Designing a nanobody against a PTS EIIB type-1 domain-containing protein

The target is a PTS EIIB type-1 domain-containing protein, and its sequence here may cover just one domain. The binding site spans helices and loops and is largely polar, with asparagines and charged side chains alongside an isoleucine.

Target sequence: MLKALSRVFKMLTQVNPNLVQDVDTIINAIGGMENLVETGACATRLRLTLKDTSIVNQKALKAHGAHGVVIIDERHIQIIYGVKANTYSQEMEERRIKHI

Starting nanobody: QVQLVESGGGLVQAEGSLRLSCLVSGDVSINKYMGWYRQAPGKQREFVARIWGNGTLDYADSVRGRFTISKDNSKKTLYLQMGSLQPEDTAVYYCRLLGRDIYWGQGTQVTVSS

Modelled complex:
Amino acid sequence: MLKALSRVFKMLTQVNPNLVQDVDTIINAIGGMENLVETGACATRLRLTLKDTSIVNQKALKAHGAHGVVIIDERHIQIIYGVKANTYSQEMEERRIKHI
Amino acid sequence: QVQLVESGGGLVQAEGSLRLSCLVSGDVSINKYMGWYRQAPGKQREFVARIWGNGTLDYADSVRGRFTISKDNSKKTLYLQMGSLQPEDTAVYYCRLLGRDIYWGQGTQVTVSS
């Protein structure tokens, strides 16, 4: 438990230009920050609640490295990014909070 | 308050051209997702063309090669250049912007006669 929290803290305190650019790409592909209502992740999937999933640029996500894009319904989407999903979710949540 | 107003519709003969405009007013940037949609009588509103905040474009298959979406940031206006128009393009055309909320215009009628 403590080692998992320490690992996450380490990742968050290291400014990684690839992380910033990766999240910029994801945010653009989902239609911008204003489309993002809620962030989350499971082991390999970025799980997002959006205002409208129909505007998601799925081709851009796959070109960026997503293994798949699953539209659950008009508000919910899962993007299969593998082990990076949690790191992306945390950075996106930080931006969402600052955006509000 | 944000307002979207479409213009440029009208009656045109098949194979003709029209240019639609969508003027955006209010406190919002147009460097966001914007799109054109259309609705024919008795049908669901359908996607026509869109532009994402980074400038990436996409088109419905039925209009690819005939329609061109563009925007002019200085005029806060989204455009749809429609060429090689066919009767099946007859519809009310709507502009959409995803900002703080989802905004729609009132629509502009395009009628293509054979």

Numbering runs sequentially along each chain, not by an antibody scheme. The target's helices contribute Asn28, Ala29, Glu34, Asn35, Ser54 and Ile55 to the site, and its loops contribute Gly31, Lys51, Asp52, Val56 and Asn57. The binder meets them with three loops, CDR1, CDR2 and CDR3.

Each mutant is made from, and compared with, the best design so far, called the incumbent. All structures, and all verdicts on whether binding rises, falls or holds, are computed rather than measured.

1. Q: What do Y33N in CDR1 and G53L in CDR2 do together? A: The mutant is predicted to bind far worse. In the starting binder, Tyr33 rests against target Ile55 and Gly53 grazes target Asn28. The mutant cannot be placed reliably. Losing the ring or crowding the loop with leucine could each be responsible.

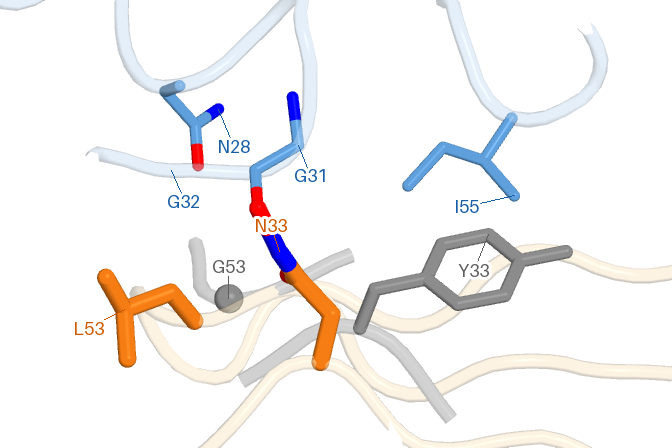
Y33N and G53L near target Asn28, Gly31 and Ile55, with old side chains gray, new ones orange and target residues blue. These views use one predicted model apiece and draw its polar contacts as dashes; the description keeps to bonds found in a majority of the models.

2. Q: How does D101G in CDR3 fare? A: The modelled interaction gets much weaker. Binder Asp101 only brushes target Lys51, yet with glycine no dependable complex emerges. So faint a contact does not explain the loss, though glycine may loosen the loop.

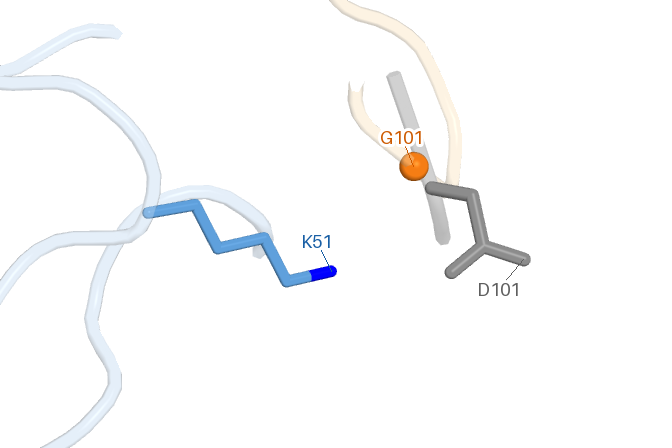
D101G beside target Lys51.

3. Q: What follows from T56V in CDR2? A: Predicted binding is far worse. Binder Thr56 hardly reaches target Asn57, and the valine mutant has no clear binding position. Swapping a hydroxyl for a methyl is costly in this setting, for reasons the contacts do not reveal.

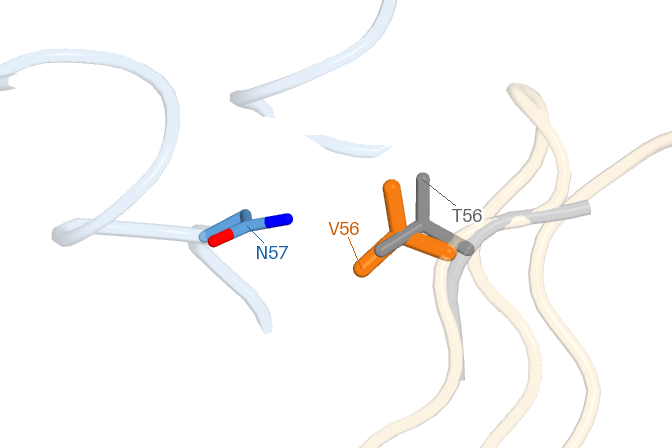
T56V overlaid on the incumbent's pose, beside target Asn57.

4. Q: What about N54D, also in CDR2? A: This mutant is predicted to bind much worse. Binder Asn54 lies against target Asn28 and hydrogen-bonds to it through its own backbone. Aspartate keeps the shape but leaves the placement uncertain, suggesting that negative charge suits this spot poorly.

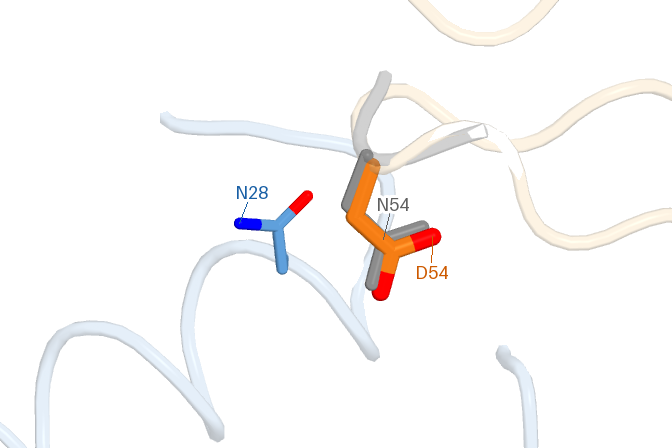
N54D overlaid on the incumbent's pose, beside target Asn28.

5. Q: What happens when CDR2 takes W52Q and N54Y? A: The modelled interaction weakens sharply. Binder Trp52 hydrogen-bonds to the backbone of target Ile55 and leans on target Asn57, while binder Asn54 meets target Asn28. The mutant gives no trustworthy structure, and removing one ring cannot be separated from adding the other.

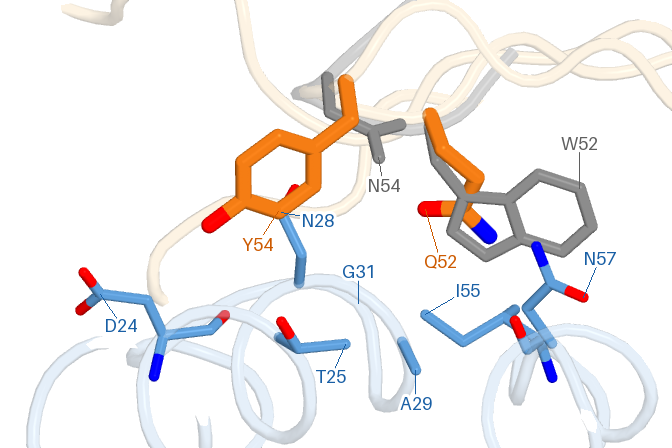
W52Q and N54Y overlaid on the incumbent's pose, near target Asn28, Ile55 and Asn57.

6. Q: How do L98M and G99R in CDR3 affect binding? A: It is predicted to be far worse. Binder Leu98 nestles against target Asn35 and Ile55, and binder Gly99 skims target Glu34 and Lys51. The new contacts cannot be assigned with confidence. Arginine may need too much room, or flexible methionine may fit less snugly.

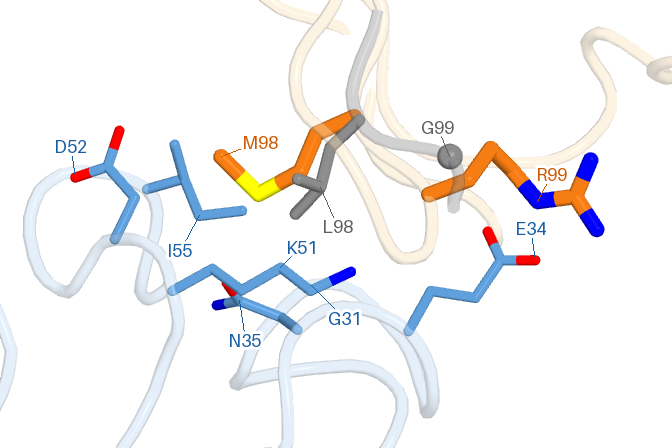
L98M and G99R overlaid on the incumbent's pose, near target Glu34, Asn35, Lys51 and Ile55.

7. Q: What does R96K in CDR3 do? A: The mutant is predicted to bind better and becomes the incumbent. Binder Arg96 forms a salt bridge with target Asp52, and lysine keeps it. Since the charge pairing is unchanged, the smaller lysine tip may simply fit this space more comfortably.

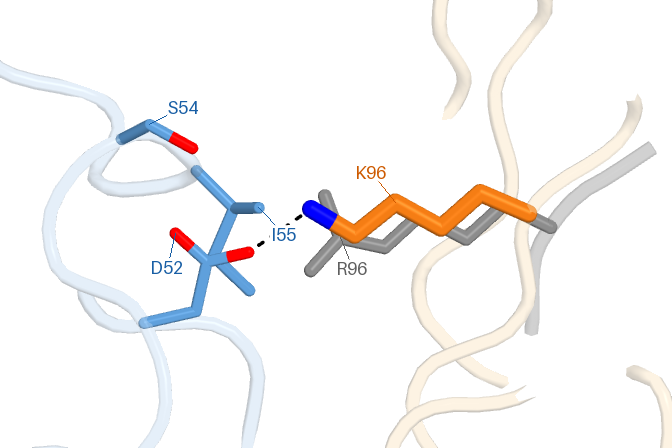
R96K near target Asp52, Ser54 and Ile55.

8. Q: With R96K carried forward, what comes of Y33M? A: The modelled interaction becomes far weaker. Binder Tyr33 covers target Ile55, whereas the methionine mutant finds no convincing position. Methionine is hydrophobic too, so the flat shape of the ring probably matters.

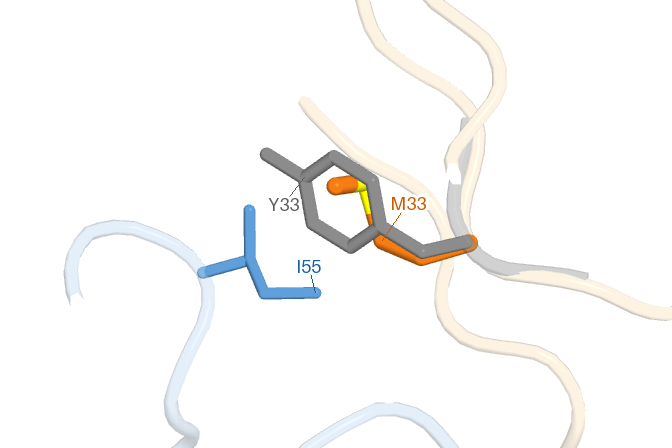
Y33M overlaid on the incumbent's pose, beside target Ile55.

9. Q: What is the effect of L98I with R100M in CDR3? A: The modelled interaction gets stronger, and both mutations enter the incumbent. Binder Ile98 keeps leucine's contacts with target Asn35 and Ile55 and also reaches target Asp52. Binder Met100 retains arginine's backbone hydrogen bond to target Lys51, and the backbone of binder Gly99 now bonds to that lysine too. The loop appears better seated, though this mutant alone cannot tell us which mutation helps.

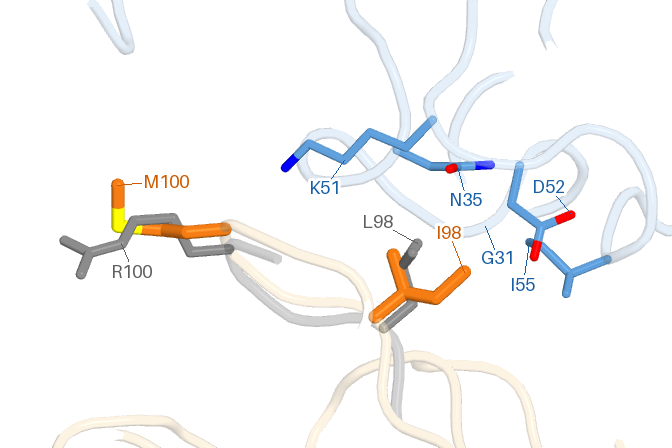
L98I and R100M near target Asn35, Lys51, Asp52 and Ile55.

10. Q: How does N54S compare with this incumbent? A: It is predicted to bind far worse. Binder Asn54 still rests on target Asn28, but with serine the complex is poorly defined. The shorter side chain may give up packing or alter the CDR2 turn.

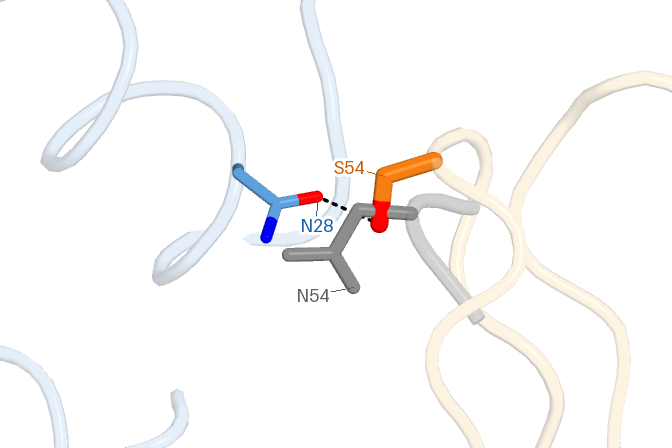
N54S beside target Asn28.

11. Q: What if T56V is combined with the reversal K96R? A: The modelled interaction gets much weaker. In the incumbent, Thr56 grazes target Asn57 and Lys96 pairs with target Asp52, while the mutant's arrangement is unclear. The result agrees with mutants 3 and 7, but does not apportion the loss.

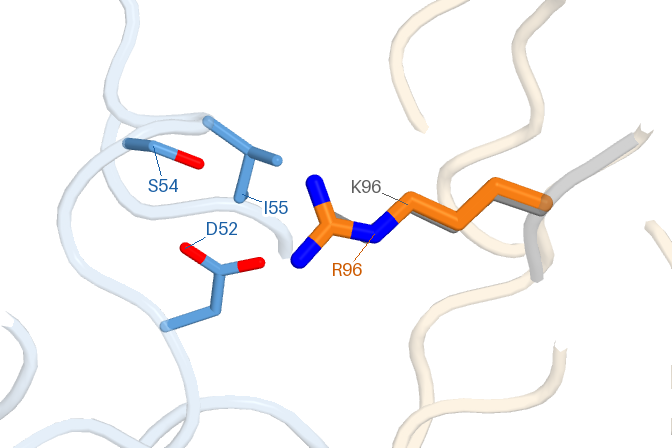
K96R overlaid on the incumbent's pose, near target Asp52, Ser54 and Ile55.

12. Q: Where do R50Y in CDR2 and D101H in CDR3 lead? A: To far worse predicted binding. Binder Arg50 hydrogen-bonds to the backbone of target Ser54, and binder Asp101 lightly touches target Lys51. No reliable fit is found for the mutant. Tyrosine may fail to replace arginine's bond, although losing the aspartate could matter as much.

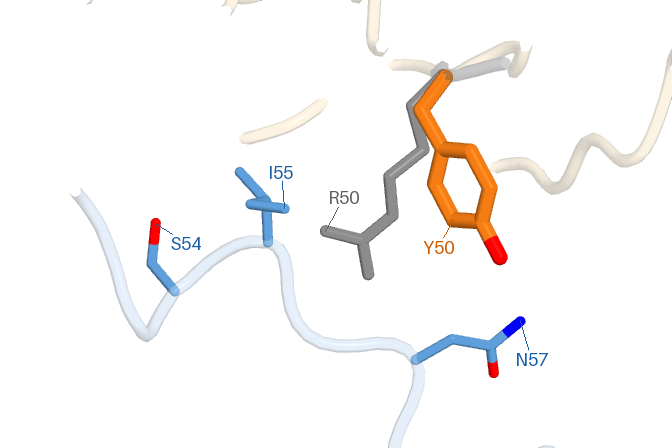
R50Y overlaid on the incumbent's pose, near target Ser54, Ile55 and Asn57.

13. Q: What do W52Y and T56V do together? A: The mutant is predicted to bind better, and both are carried forward. Like tryptophan, binder Tyr52 bonds to the backbone of target Ile55 and lies against target Asn57, and it adds packing on target Gly31. Binder Arg50 gains a hydrogen bond to the same isoleucine's backbone. Binder Val56, like threonine, scarcely meets target Asn57. The contacts point toward tyrosine, but W52Y is not tested alone, and the effect of T56V seems to depend on its surroundings.

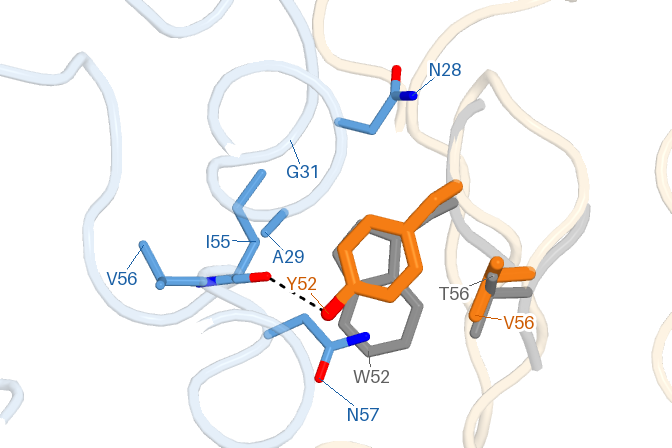
W52Y and T56V near target Gly31, Ile55 and Asn57.

14. Q: How does the new incumbent respond to Y52F and D101R? A: The modelled interaction weakens greatly. Phenylalanine lacks the hydroxyl with which binder Tyr52 can bond to target Ile55, and arginine reverses the charge of binder Asp101, at the fringe of target Lys51. Either could explain why the mutant has no settled placement.

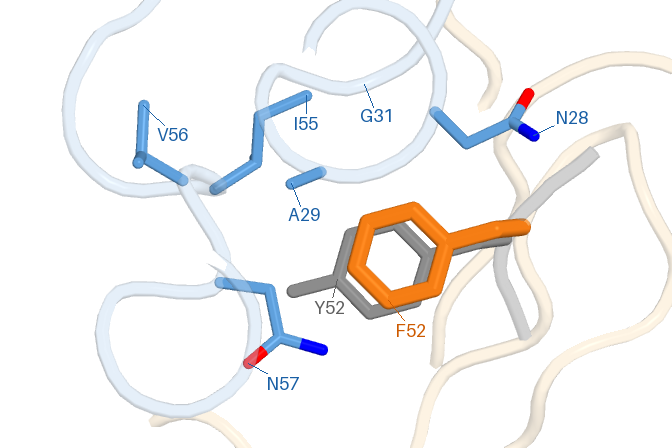
Y52F near target Gly31, Ile55 and Asn57.

15. Q: And R50F paired with Y52F? A: This mutant is predicted to bind far worse. Binder Arg50 bonds to the target backbone at Ser54 and Ile55, and binder Tyr52 does so at Ile55. Phenylalanine side chains cannot make these bonds, a plausible cause of the loss, though the mutant's structure is too uncertain to confirm it.

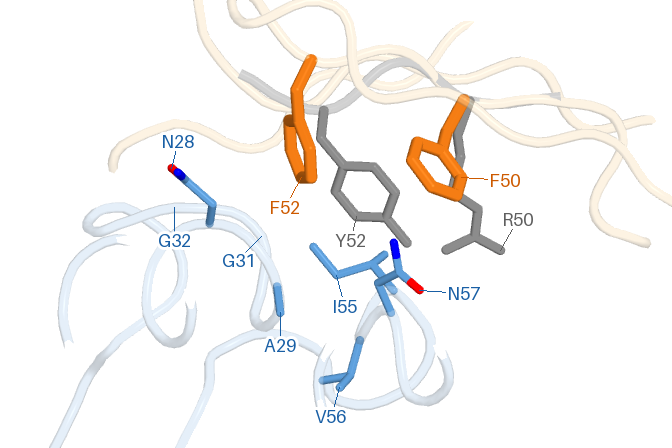
R50F and Y52F overlaid on the incumbent's pose, near target Gly31, Ile55 and Asn57.

16. Q: What results from Y33F with N54G? A: The modelled interaction gets weaker. Binder Phe33 preserves tyrosine's packing on target Ile55, but binder Gly54 only skims target Asn28, where asparagine lies snugly. Binder Arg50 also trades its hydrogen bond to target Ile55 for simple packing. The diminished contacts are in CDR2, though either mutation might cause the shift.

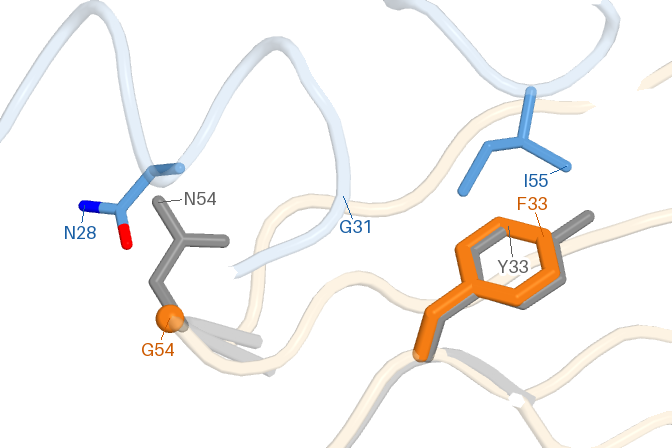
Y33F and N54G near target Asn28, Gly31 and Ile55.

17. Q: What does the reversal M100R do? A: Predicted binding is better, and this mutant becomes the incumbent. Both residues hydrogen-bond to target Lys51 through the binder's backbone, so the contacts do not explain the gain. Arginine may suit these polar surroundings better. This also hints that L98I drives the improvement in mutant 9, although the background differs.

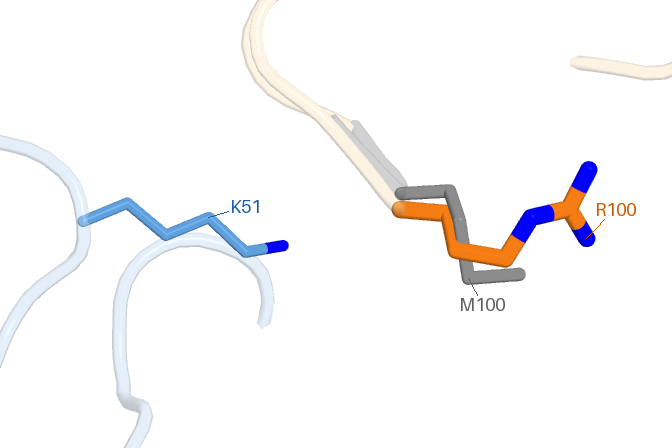
M100R beside target Lys51.

18. Q: How does K96Y fare? A: The modelled interaction is far weaker. Binder Lys96 makes a salt bridge with target Asp52, and the tyrosine mutant cannot be positioned with any assurance. A bulky, neutral ring cannot supply that charge pairing, which probably accounts for the loss.

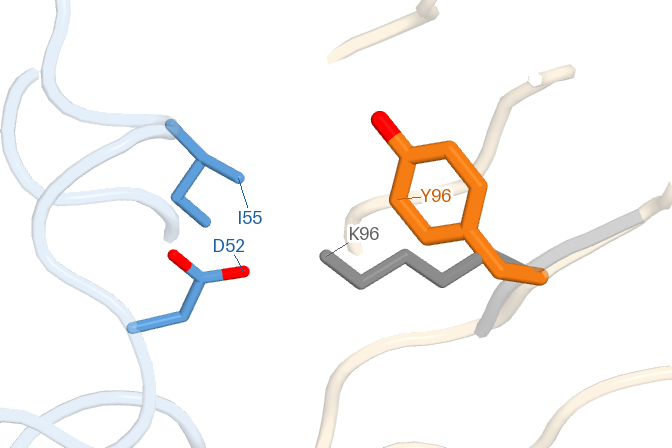
K96Y overlaid on the incumbent's pose, near target Asp52 and Ile55.

19. Q: What happens with K32H in CDR1 and N54L in CDR2? A: The mutant is predicted to bind worse. Binder His32 still lies against target Glu34 but lacks lysine's salt bridge, and binder Ile98 loses its packing on that glutamate. Binder Leu54 keeps asparagine's contact with target Asn28. The missing salt bridge is a likely cause, though N54L may contribute.

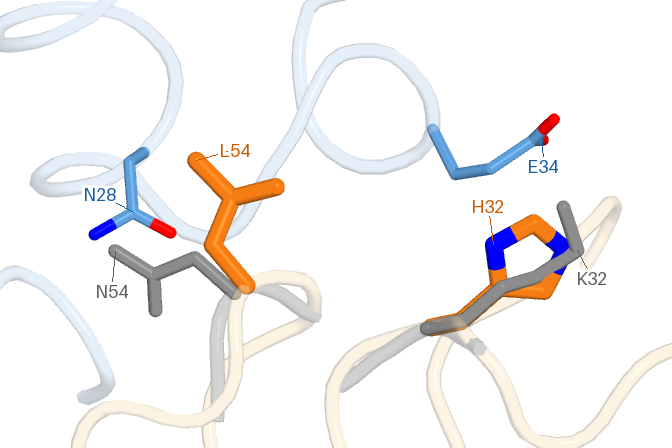
K32H and N54L near target Asn28 and Glu34.

The best design overall is mutant 17. It carries W52Y, T56V, R96K and L98I, has a confidently modelled interface, and is predicted to bind far better than the starting nanobody.

Final sequence: QVQLVESGGGLVQAEGSLRLSCLVSGDVSINKYMGWYRQAPGKQREFVARIYGNGVLDYADSVRGRFTISKDNSKKTLYLQMGSLQPEDTAVYYCKLIGRDIYWGQGTQVTVSS

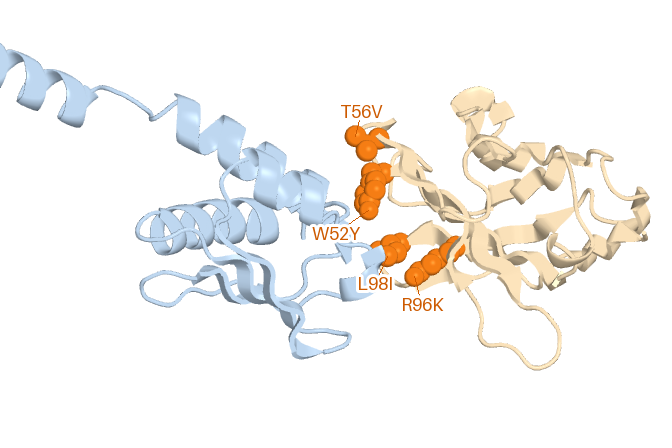
The whole final complex, with the target pale blue, the binder pale orange and side chains that differ from the start as orange spheres.

What does this target want from a binder? The predictions favor hydrophobic packing on target Ile55, surrounded by charge pairs and backbone hydrogen bonds. For the packing, they favor an aromatic ring at binder position 33 and a branched side chain, probably isoleucine, at 98. For the charge pairs, they favor binder Lys32 opposite target Glu34 and binder Lys96 opposite target Asp52, where lysine outperforms even arginine.

Facing the target backbone at Ile55, the favored side chains are hydrogen-bond donors, binder Arg50 and Tyr52, with the tyrosine ring also covering target Gly31 and Asn57. Asparagine remains the preferred residue at binder position 54, against target Asn28. In CDR3, the backbones of Gly99 and Arg100 hold target Lys51 while binder Ile102 rests against it, and arginine is preferred to methionine at 100.

On the binder, the predictions argue directly against methionine at 33, aspartate or serine at 54, tyrosine at 96 and glycine at 101. Paired mutations suggest, less firmly, that the charge at 32 and the donors at 50 and 52 should not be removed. Even marginal positions call for care: every mutant that replaces binder Asp101 is predicted to bind far worse, and valine at binder position 56 appears in a favored design only alongside Tyr52.